Client: The target is a bacterial HEPN domain-containing protein: MGLLAKEADRWLRQAEYDLRAAEWNQQGGFFAPACFLAQQSAAKSLRSFLFFNGEDARETRSVVELIDRAITYEEEFRSFVGTSTSLDIYYKTSRFPDAIPGGIPADVITEKDSKDAVKQASDIIAVVERKRKGFLPETM

The starting minibinder is: SEYKKYKFEDYPEPFKLLLAIYKRGAKVMLKNYPGDEKKVESARKIIKKIDELDPSDKAVRDGVKKLLSMRKEVREKGGTDDDIRREFYAWLAQ

In silico complex, binder last:
């Protein structure tokens, strides 16, 4: 495996960790942090996919941009165009009171929002994992 | 640019999510600042505007088109995504 393949692996491992943290926060009633971590997980998994395909995506934070780039290598990612926009909404609205008209993110991000975000991130990761495993034997 | 390949108006769900978050925030503003006439007026305008958009996919698509037009104007002036968000919020409060 080349250097880019090792970087792809590191980013996917971090994305999987972030997804577990998102699930934990969602189950624990911390819905805003769960949505943020879901966005982070999705972004990092797509970054991993781009590294695997020889493209340096280290500085790209937007899931929308990452999906757009990922589609050029794998058409299946086109089904996440709407999802990527929803996840990117959480990047600011889950953390910063000035991204919403009033209250704090914890007042306005719901349990349903967090369940949706975790599912969306999980679905994106699942495609990334399948497309990587299609090139590598499962036991490796 | 980030949204050029996506016809954002074809994906109303993200816009509905943004409106839902904003409506909940406006309701919290009413709860927390009931004696602040400026905040109460702003919050009520936001809620009313969102309710006018919410009942149909056509109204939501028209709202998306307004947001995209606003984005174009802001970016032509050298504005950022945060400037777009602030202008959209101000428009909701009109």
């Amino acid at each position: 495996m080349g250097l880019l393949a090792k970087e792809a692996d590191r980013w996917l491992r971090q994305a999987e960790y972030d997804l577990r943290a998102a699930e934990w926060n969602q189950q624990g009633g911390f819905f805003a942090p769960a949505c943020f971590l879901a966005q982070q997980s999705a972004a990092k998994s797509l970054r991993s996919f781009l590294f695997f395909n020889g493209e340096d995506a280290r500085e790209t934070r937007s899931v929308v941009e990452l999906i757009d780039r990922a589609i050029t290598y794998e058409e299946e990612f086109r089904s996440f165009v709407g999802t990527s926009t929803s996840l990117d909404i959480y990047y600011k609205t889950s953390r910063f009171p000035d991204a919403i008209p009033g209250g704090i993110p914890a007042d306005v991000i719901t349990e349903k929002d967090s369940k949706d975000a975790v599912k969306q991130a999980s679905d994106i990761i699942a495609v990334v994992e399948r497309k990587r495993k299609g090139f590598l034997p499962e036991t490796m | 640019s980030e949204y050029k390949k996506y016809k954002f108006e074809d994906y109303p769900e993200p816009f509905k999510l943004l409106l839902a978050i904003y409506k909940r925030g406006a309701k919290v503003m009413l709860k927390n600042y009931p004696g602040d006439e400026k905040k109460v007026e702003s919050a009520r305008k936001i809620i009313k505007k969102i309710d006018e958009l919410d009942p149909s996919d056509k109204a939501v698509r028209d709202g998306v088109k307004k947001l995209l037009s606003m984005r174009k104007e802001v970016r032509e002036k050298g504005g950022t995504d945060d400037d777009i968000r602030r202008e959209f919020y101000a428009w909701l409060a009109q």

Consultant: Nothing here is measured in a lab; every structure and outcome comes from a model's prediction.

Client: What does K5H do in the first round?

Consultant: The binder's K5, in its N-terminal loop, has no stable target contact. With histidine, the modelled interface improves, and this variant becomes the reference, the running best on which further substitutions are made. H5 rests against target D68 and I71, hydrogen-bonds to T72, and bonds through its backbone to D68 and R78. A compact polar ring may settle here more readily than a flexible lysine.

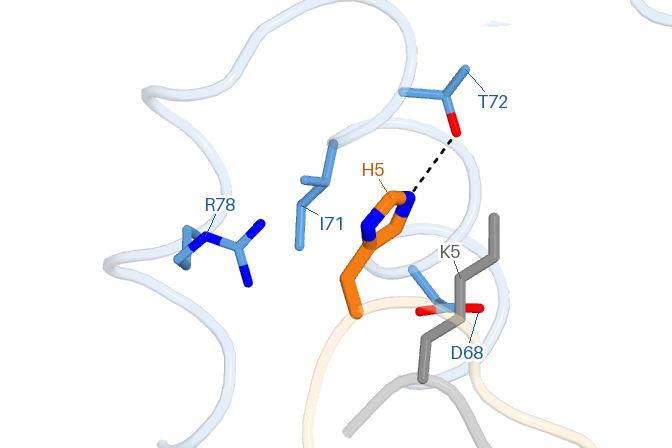
K5H beside target D68, I71, T72 and R78, with the old binder laid onto the new pose, the old side chain gray, the new one orange and target residues blue. Throughout, dashed lines are the polar contacts of just the one model drawn; the text goes by what most predictions agree on, which may be fewer bonds.

Client: And F8H/G25L?

Consultant: Both are in binder helix 1, where F8 touches target V64 and G25 shares a backbone hydrogen bond with target G102. The pair ranks lower. H8 loses its contact, while L25 meets target I100, P101 and V108 without the backbone bond. Either polarity at position 8 or bulk against the target loop could be responsible.

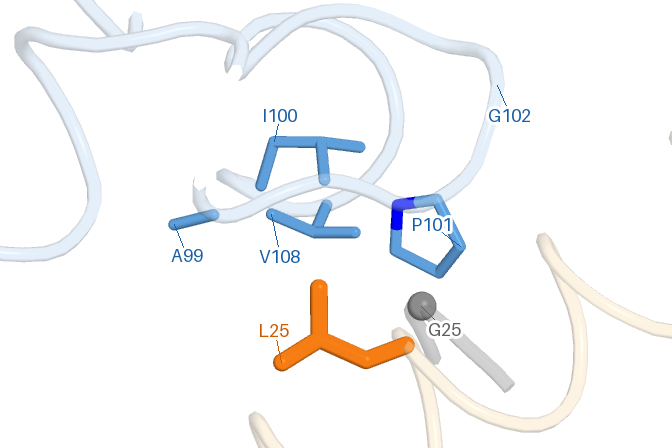
G25L beside target A99, I100, P101, G102 and V108.

Client: What about F8L alone?

Consultant: Replacing the ring that touches target V64 improves the modelled interface, so L8 enters the reference. The leucine only grazes V64, and binder E13 now reaches target T83. A smaller hydrophobic side chain may let the helix sit more comfortably.

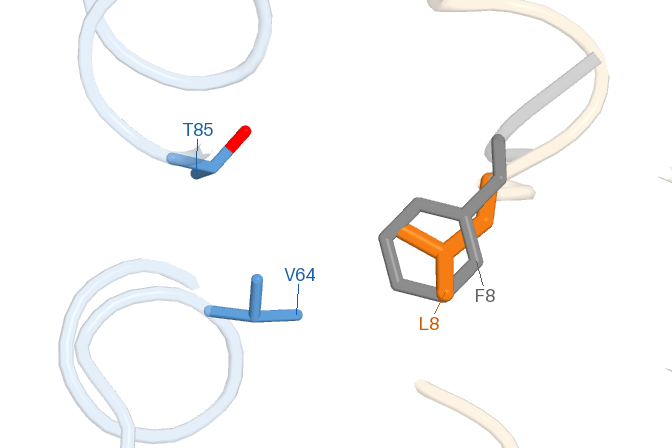
F8L beside target V64 and T85.

Client: How does L8V/I21N fare?

Consultant: L8 grazes target V64, while I21, further along helix 1, lies against target Y90, T93 and V108. The variant ranks far lower and cannot be placed reliably on the target. I suspect the polar asparagine on a largely hydrophobic patch, though valine may contribute.

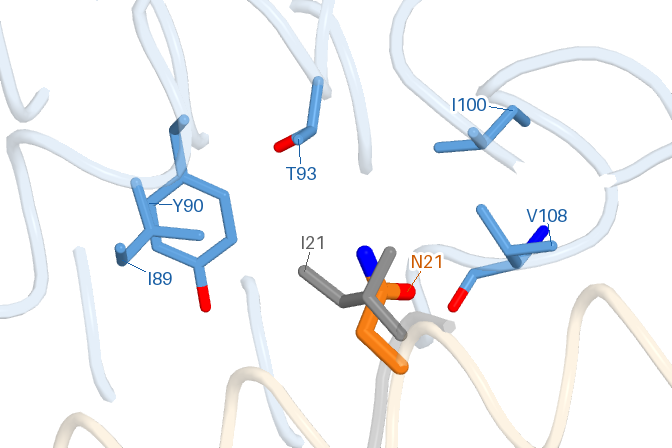
I21N laid onto the earlier pose, near target I89, Y90, T93, I100 and V108.

Client: And L18M/R24M?

Consultant: L18 touches target I89. R24 forms a salt bridge with target D113, hydrogen-bonds to the V108 backbone, and lies along V108 and T110. The modelled interface deteriorates sharply, leaving no trustworthy pose. Methionine cannot replace arginine's polar bonds, a plausible cause, although the substitutions are not separated.

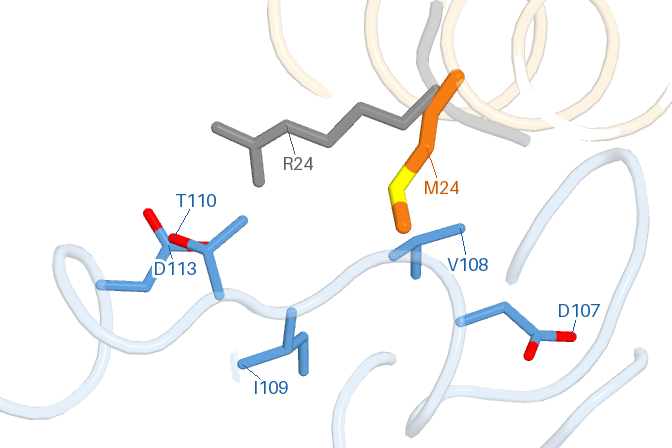
R24M laid onto the earlier pose, near target V108, T110 and D113.

Client: What happens with K4E/H5F?

Consultant: Both loop residues bond through their backbones to target D68, and H5 also contacts target I71, T72 and R78. The ranking is about level, so the reference stands. E4 has no lasting contact, and F5 moves to target R61, S62, D88 and Y91. Binder Y3 lets go while K7 and Y11 gain contacts, so one arrangement seemingly compensates for another.

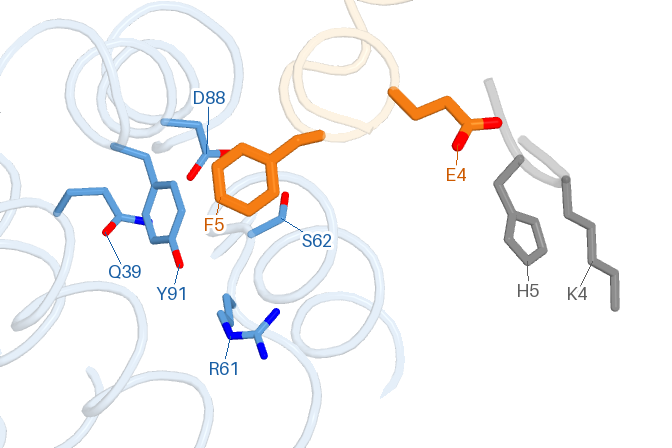
K4E/H5F near target R61, S62, D88 and Y91, with the old binder laid onto the new pose.

Client: And H5R?

Consultant: This replaces the same histidine beside target D68, I71, T72 and R78, and it ranks lower. R5 gains a salt bridge with target E75 but sits near the positive R78, and binder Y3 loses its contacts. Repulsion and the loss of histidine's fit probably outweigh the bridge.

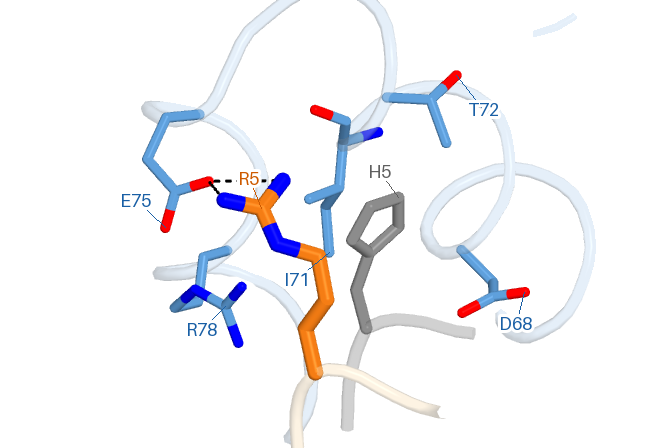
H5R beside target D68, I71, T72, E75 and R78.

Client: What does Y6F/Y89I do?

Consultant: Loop residue Y6 lies against target V64, D68, I71 and V81 and hydrogen-bonds to the V64 backbone. Y89, in binder helix 4, touches target P101. The pair ranks higher and becomes the reference. Both new side chains keep the packing, and binder H5 gains a bond to the target D68 backbone. The Y6 hydroxyl looks dispensable, but neither substitution can be credited alone.

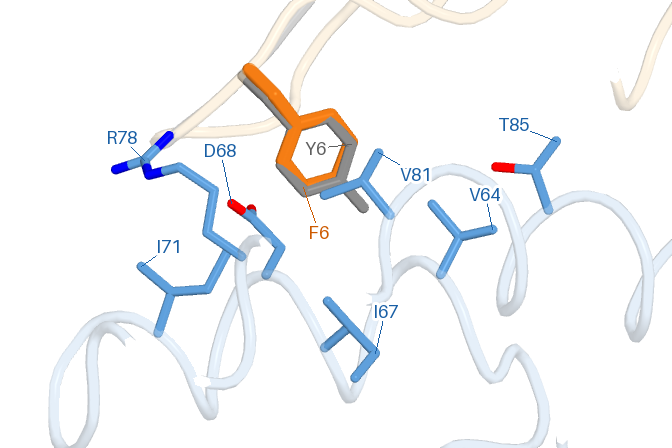
Y6F beside target V64, D68, I71 and V81.

Client: How about R24Y?

Consultant: R24 holds target D113, V108 and T110. With tyrosine, the design ranks far lower and has no dependable placement. This single substitution isolates position 24, and suggests that a neutral ring cannot supply arginine's charge and flexible reach.

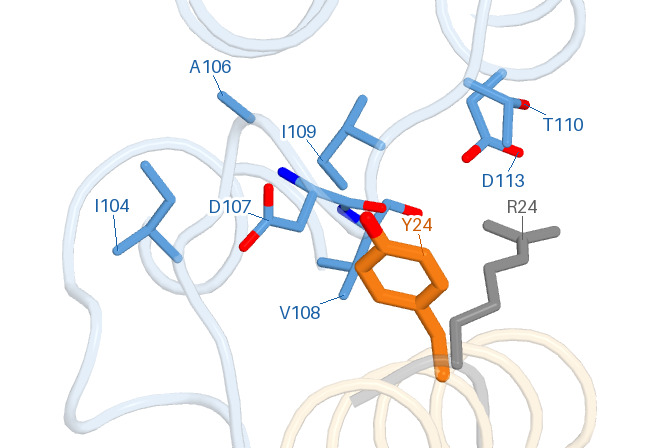
R24Y laid onto the earlier pose, near target D107, V108, T110 and D113.

Client: And Y11W?

Consultant: Y11, early in helix 1, covers target V81 and G82. The modelled interface deteriorates. W11 finds no stable contact, and binder Y3 and K4 lose their hold on target D68. The larger ring may fit poorly and disturb the neighbouring loop.

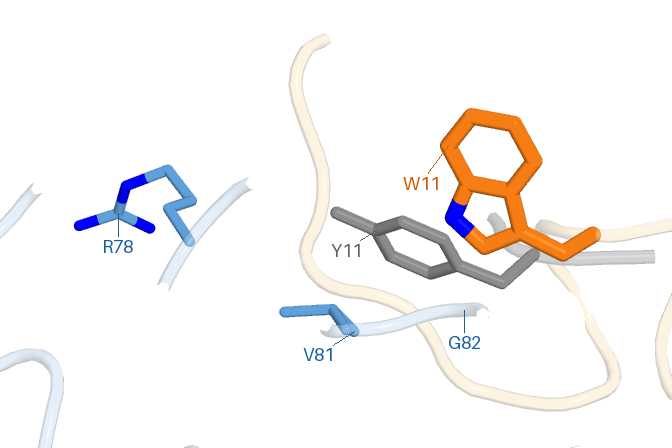
Y11W beside target R78, V81 and G82.

Client: What comes of P14N/V28Y?

Consultant: In helix 1, P14 touches target G82 and T85, and V28 touches target G103 and D107. This round ranks lower. N14 hydrogen-bonds to target T85 and the S86 backbone, and Y28 keeps the same partners, but binder I21 loses target T93 and I109. The added bonds may not repay that lost packing.

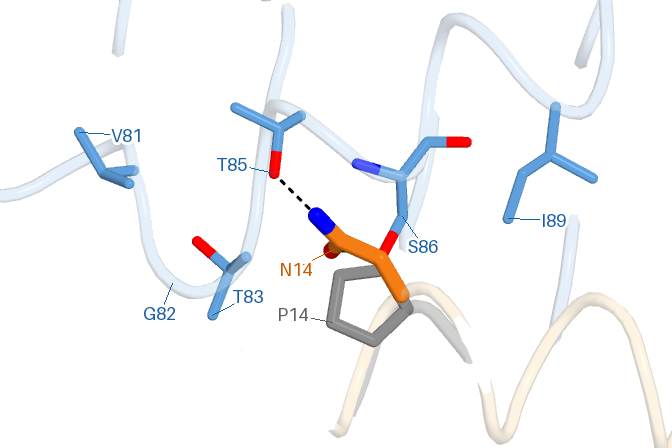
P14N beside target G82, T85, S86 and I89.

Client: And L18P/D81L?

Consultant: L18 rests on target I89, and D81, in binder helix 4, forms a salt bridge with target K92. The modelled interface deteriorates greatly. The pose shifts: P18 still touches target I89, L81 meets target V64, and binder H5 loses hydrogen bonds. Proline probably strains helix 1, and losing the charge pair may add to the cost.

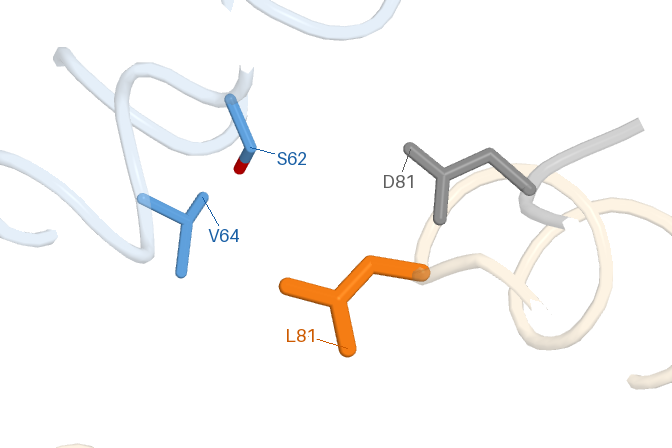
D81L near target S62 and V64, with the old binder laid onto the new pose.

Client: What about Y3F/R24P?

Consultant: Loop residue Y3 lies on target V64 and D68, while R24 engages target V108, T110 and D113. The variant ranks far lower, with its position on the target uncertain. Proline removes arginine's bonds and tends to break helices, making it the likelier cause, though Y3F is not tested alone.

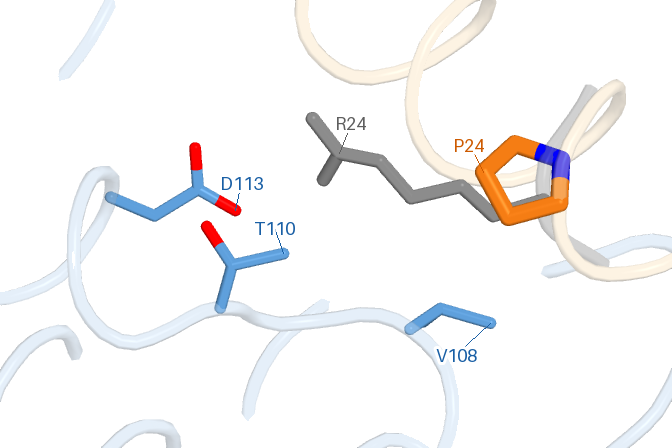
R24P laid onto the earlier pose, near target V108, T110 and D113.

Client: And Y11L/G25Y?

Consultant: Y11 covers target V81 and G82, and G25 lightly brushes target P101, G102, G103 and V108. Together the substitutions rank lower. L11 only skims target T85, while Y25 meets target I100, I104 and V108 and bonds to the T93 backbone. Lost packing at 11 or crowding at 25 could explain it.

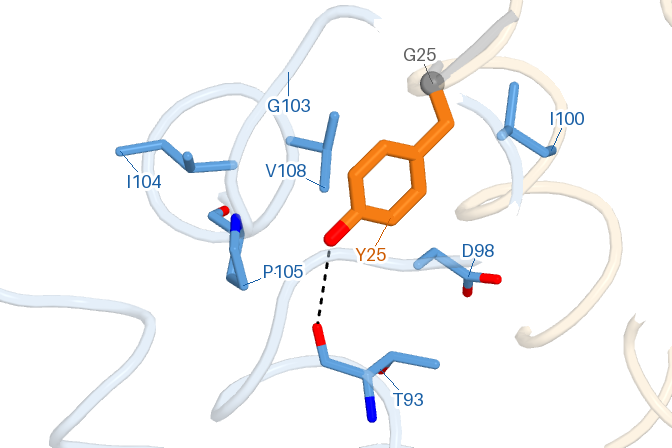
G25Y beside target T93, I100, I104 and V108.

Client: How does L17H compare?

Consultant: L17, in helix 1, touches target S86 and Y90. The modelled interface is essentially unchanged in rank, and the reference keeps leucine. H17 contacts target I89, Y90 and D113 and hydrogen-bonds to Y90, while binder I21 loses some packing. Gains and losses appear to cancel.

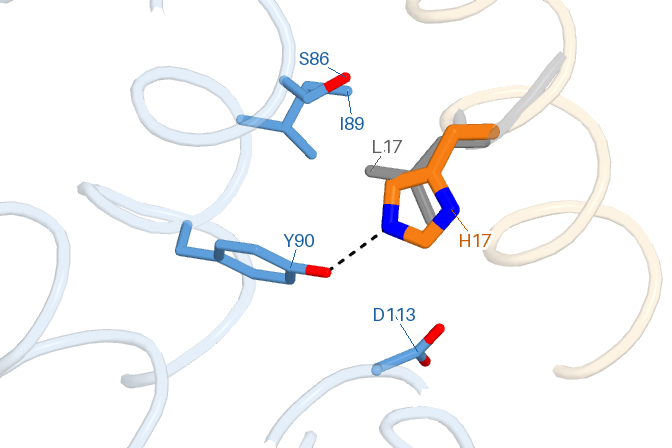
L17H beside target S86, I89, Y90 and D113.

Client: And K4P?

Consultant: K4 bonds through its backbone to target D68. Proline ranks lower. It makes no lasting contact, binder Y3 detaches, and H5 loses its backbone bond to target D68. Proline has no backbone NH to donate and may reshape the loop. K4E also lost the bond, but there H5F may have compensated.

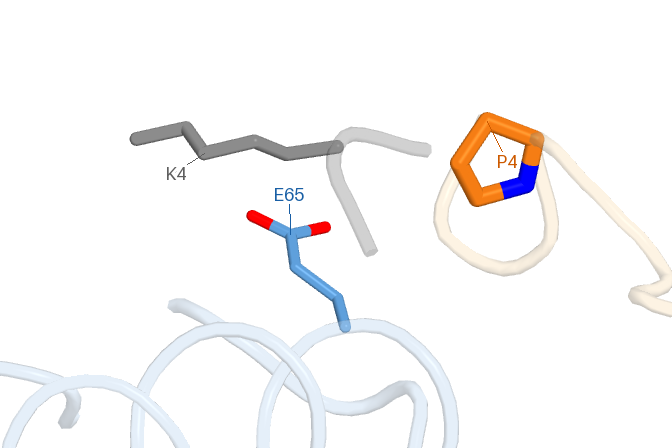
K4P near target E65, with the old binder laid onto the new pose.

Client: What does N32D/D54T do?

Consultant: Neither N32 in helix 1 nor D54 in helix 2 consistently touches the target. The modelled interface improves, and both substitutions join the reference. The new residues make no stable contact either. Elsewhere, binder H5, D10 and P14 gain contacts with target R78, V81 and S86 respectively, while other contacts lapse. These shifts do not clearly explain the gain.

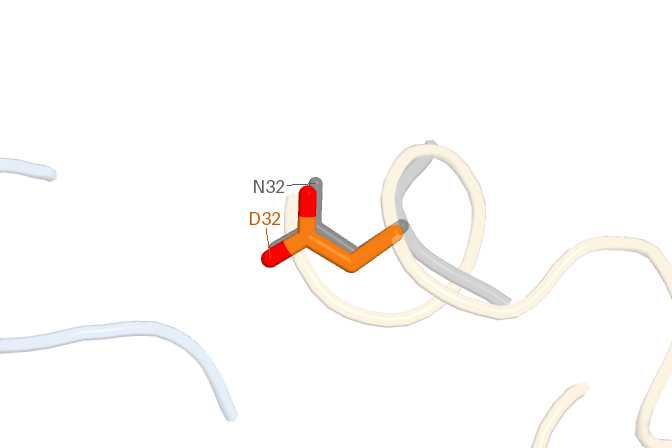
N32D, with no target residue near enough to draw.

Client: And L19M?

Consultant: L19, in helix 1, has no regular partner on the target. The ranking holds about even, and the reference stays. M19 has no partner either, so this conservative swap probably matters little to the interface.

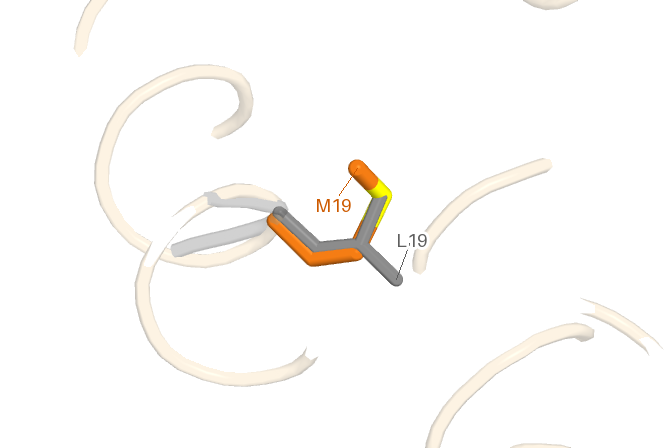
L19M, with no target residue near enough to draw.

Client: Which design ranks highest overall?

Consultant: The one carrying K5H/Y6F/F8L/N32D/D54T/Y89I, which ranks far above the start and has a confidently predicted interface: SEYKHFKLEDYPEPFKLLLAIYKRGAKVMLKDYPGDEKKVESARKIIKKIDELTPSDKAVRDGVKKLLSMRKEVREKGGTDDDIRREFIAWLAQ

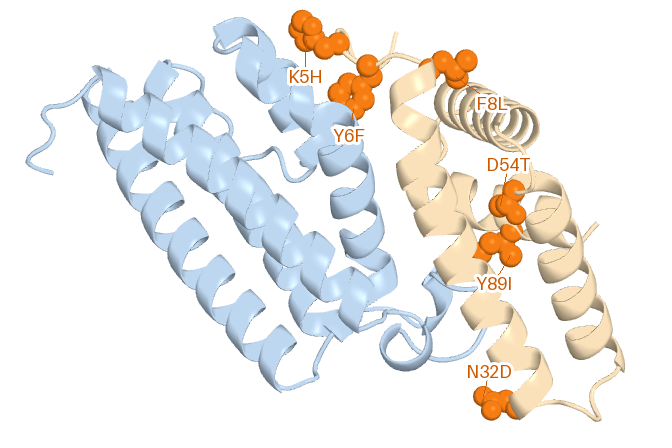
The final complex, with the target pale blue, the binder pale orange and side chains that differ from the start as orange spheres.

Client: What does this target want from a binder?

Consultant: The predictions favor a long helix with arginine at binder position 24, pairing with target D113 and the V108 backbone. Every variant replacing it ranks far lower. Hydrophobic L18 and I21 cover target I89 and V108, though the evidence for them comes from paired substitutions. Position 17 accepts leucine or histidine. Binder Y22, V28, M29 and I46 meet the target loop from P101 to G103, and helix 4 adds an acidic partner for target K92 and an arginine bonded to the target D98 backbone.

Around target V64 and D68, the predictions favor a binder loop with backbone groups available for hydrogen bonding, histidine at 5 and an aromatic ring at 6, followed in the helix by leucine at 8 and tyrosine at 11. They disfavor proline at 4, long positive side chains at 5 and tryptophan at 11. Paired rounds also caution against proline at 18 or 24, a polar residue at 21 and bulk at 25, and show that new hydrogen bonds alone do not guarantee a higher rank.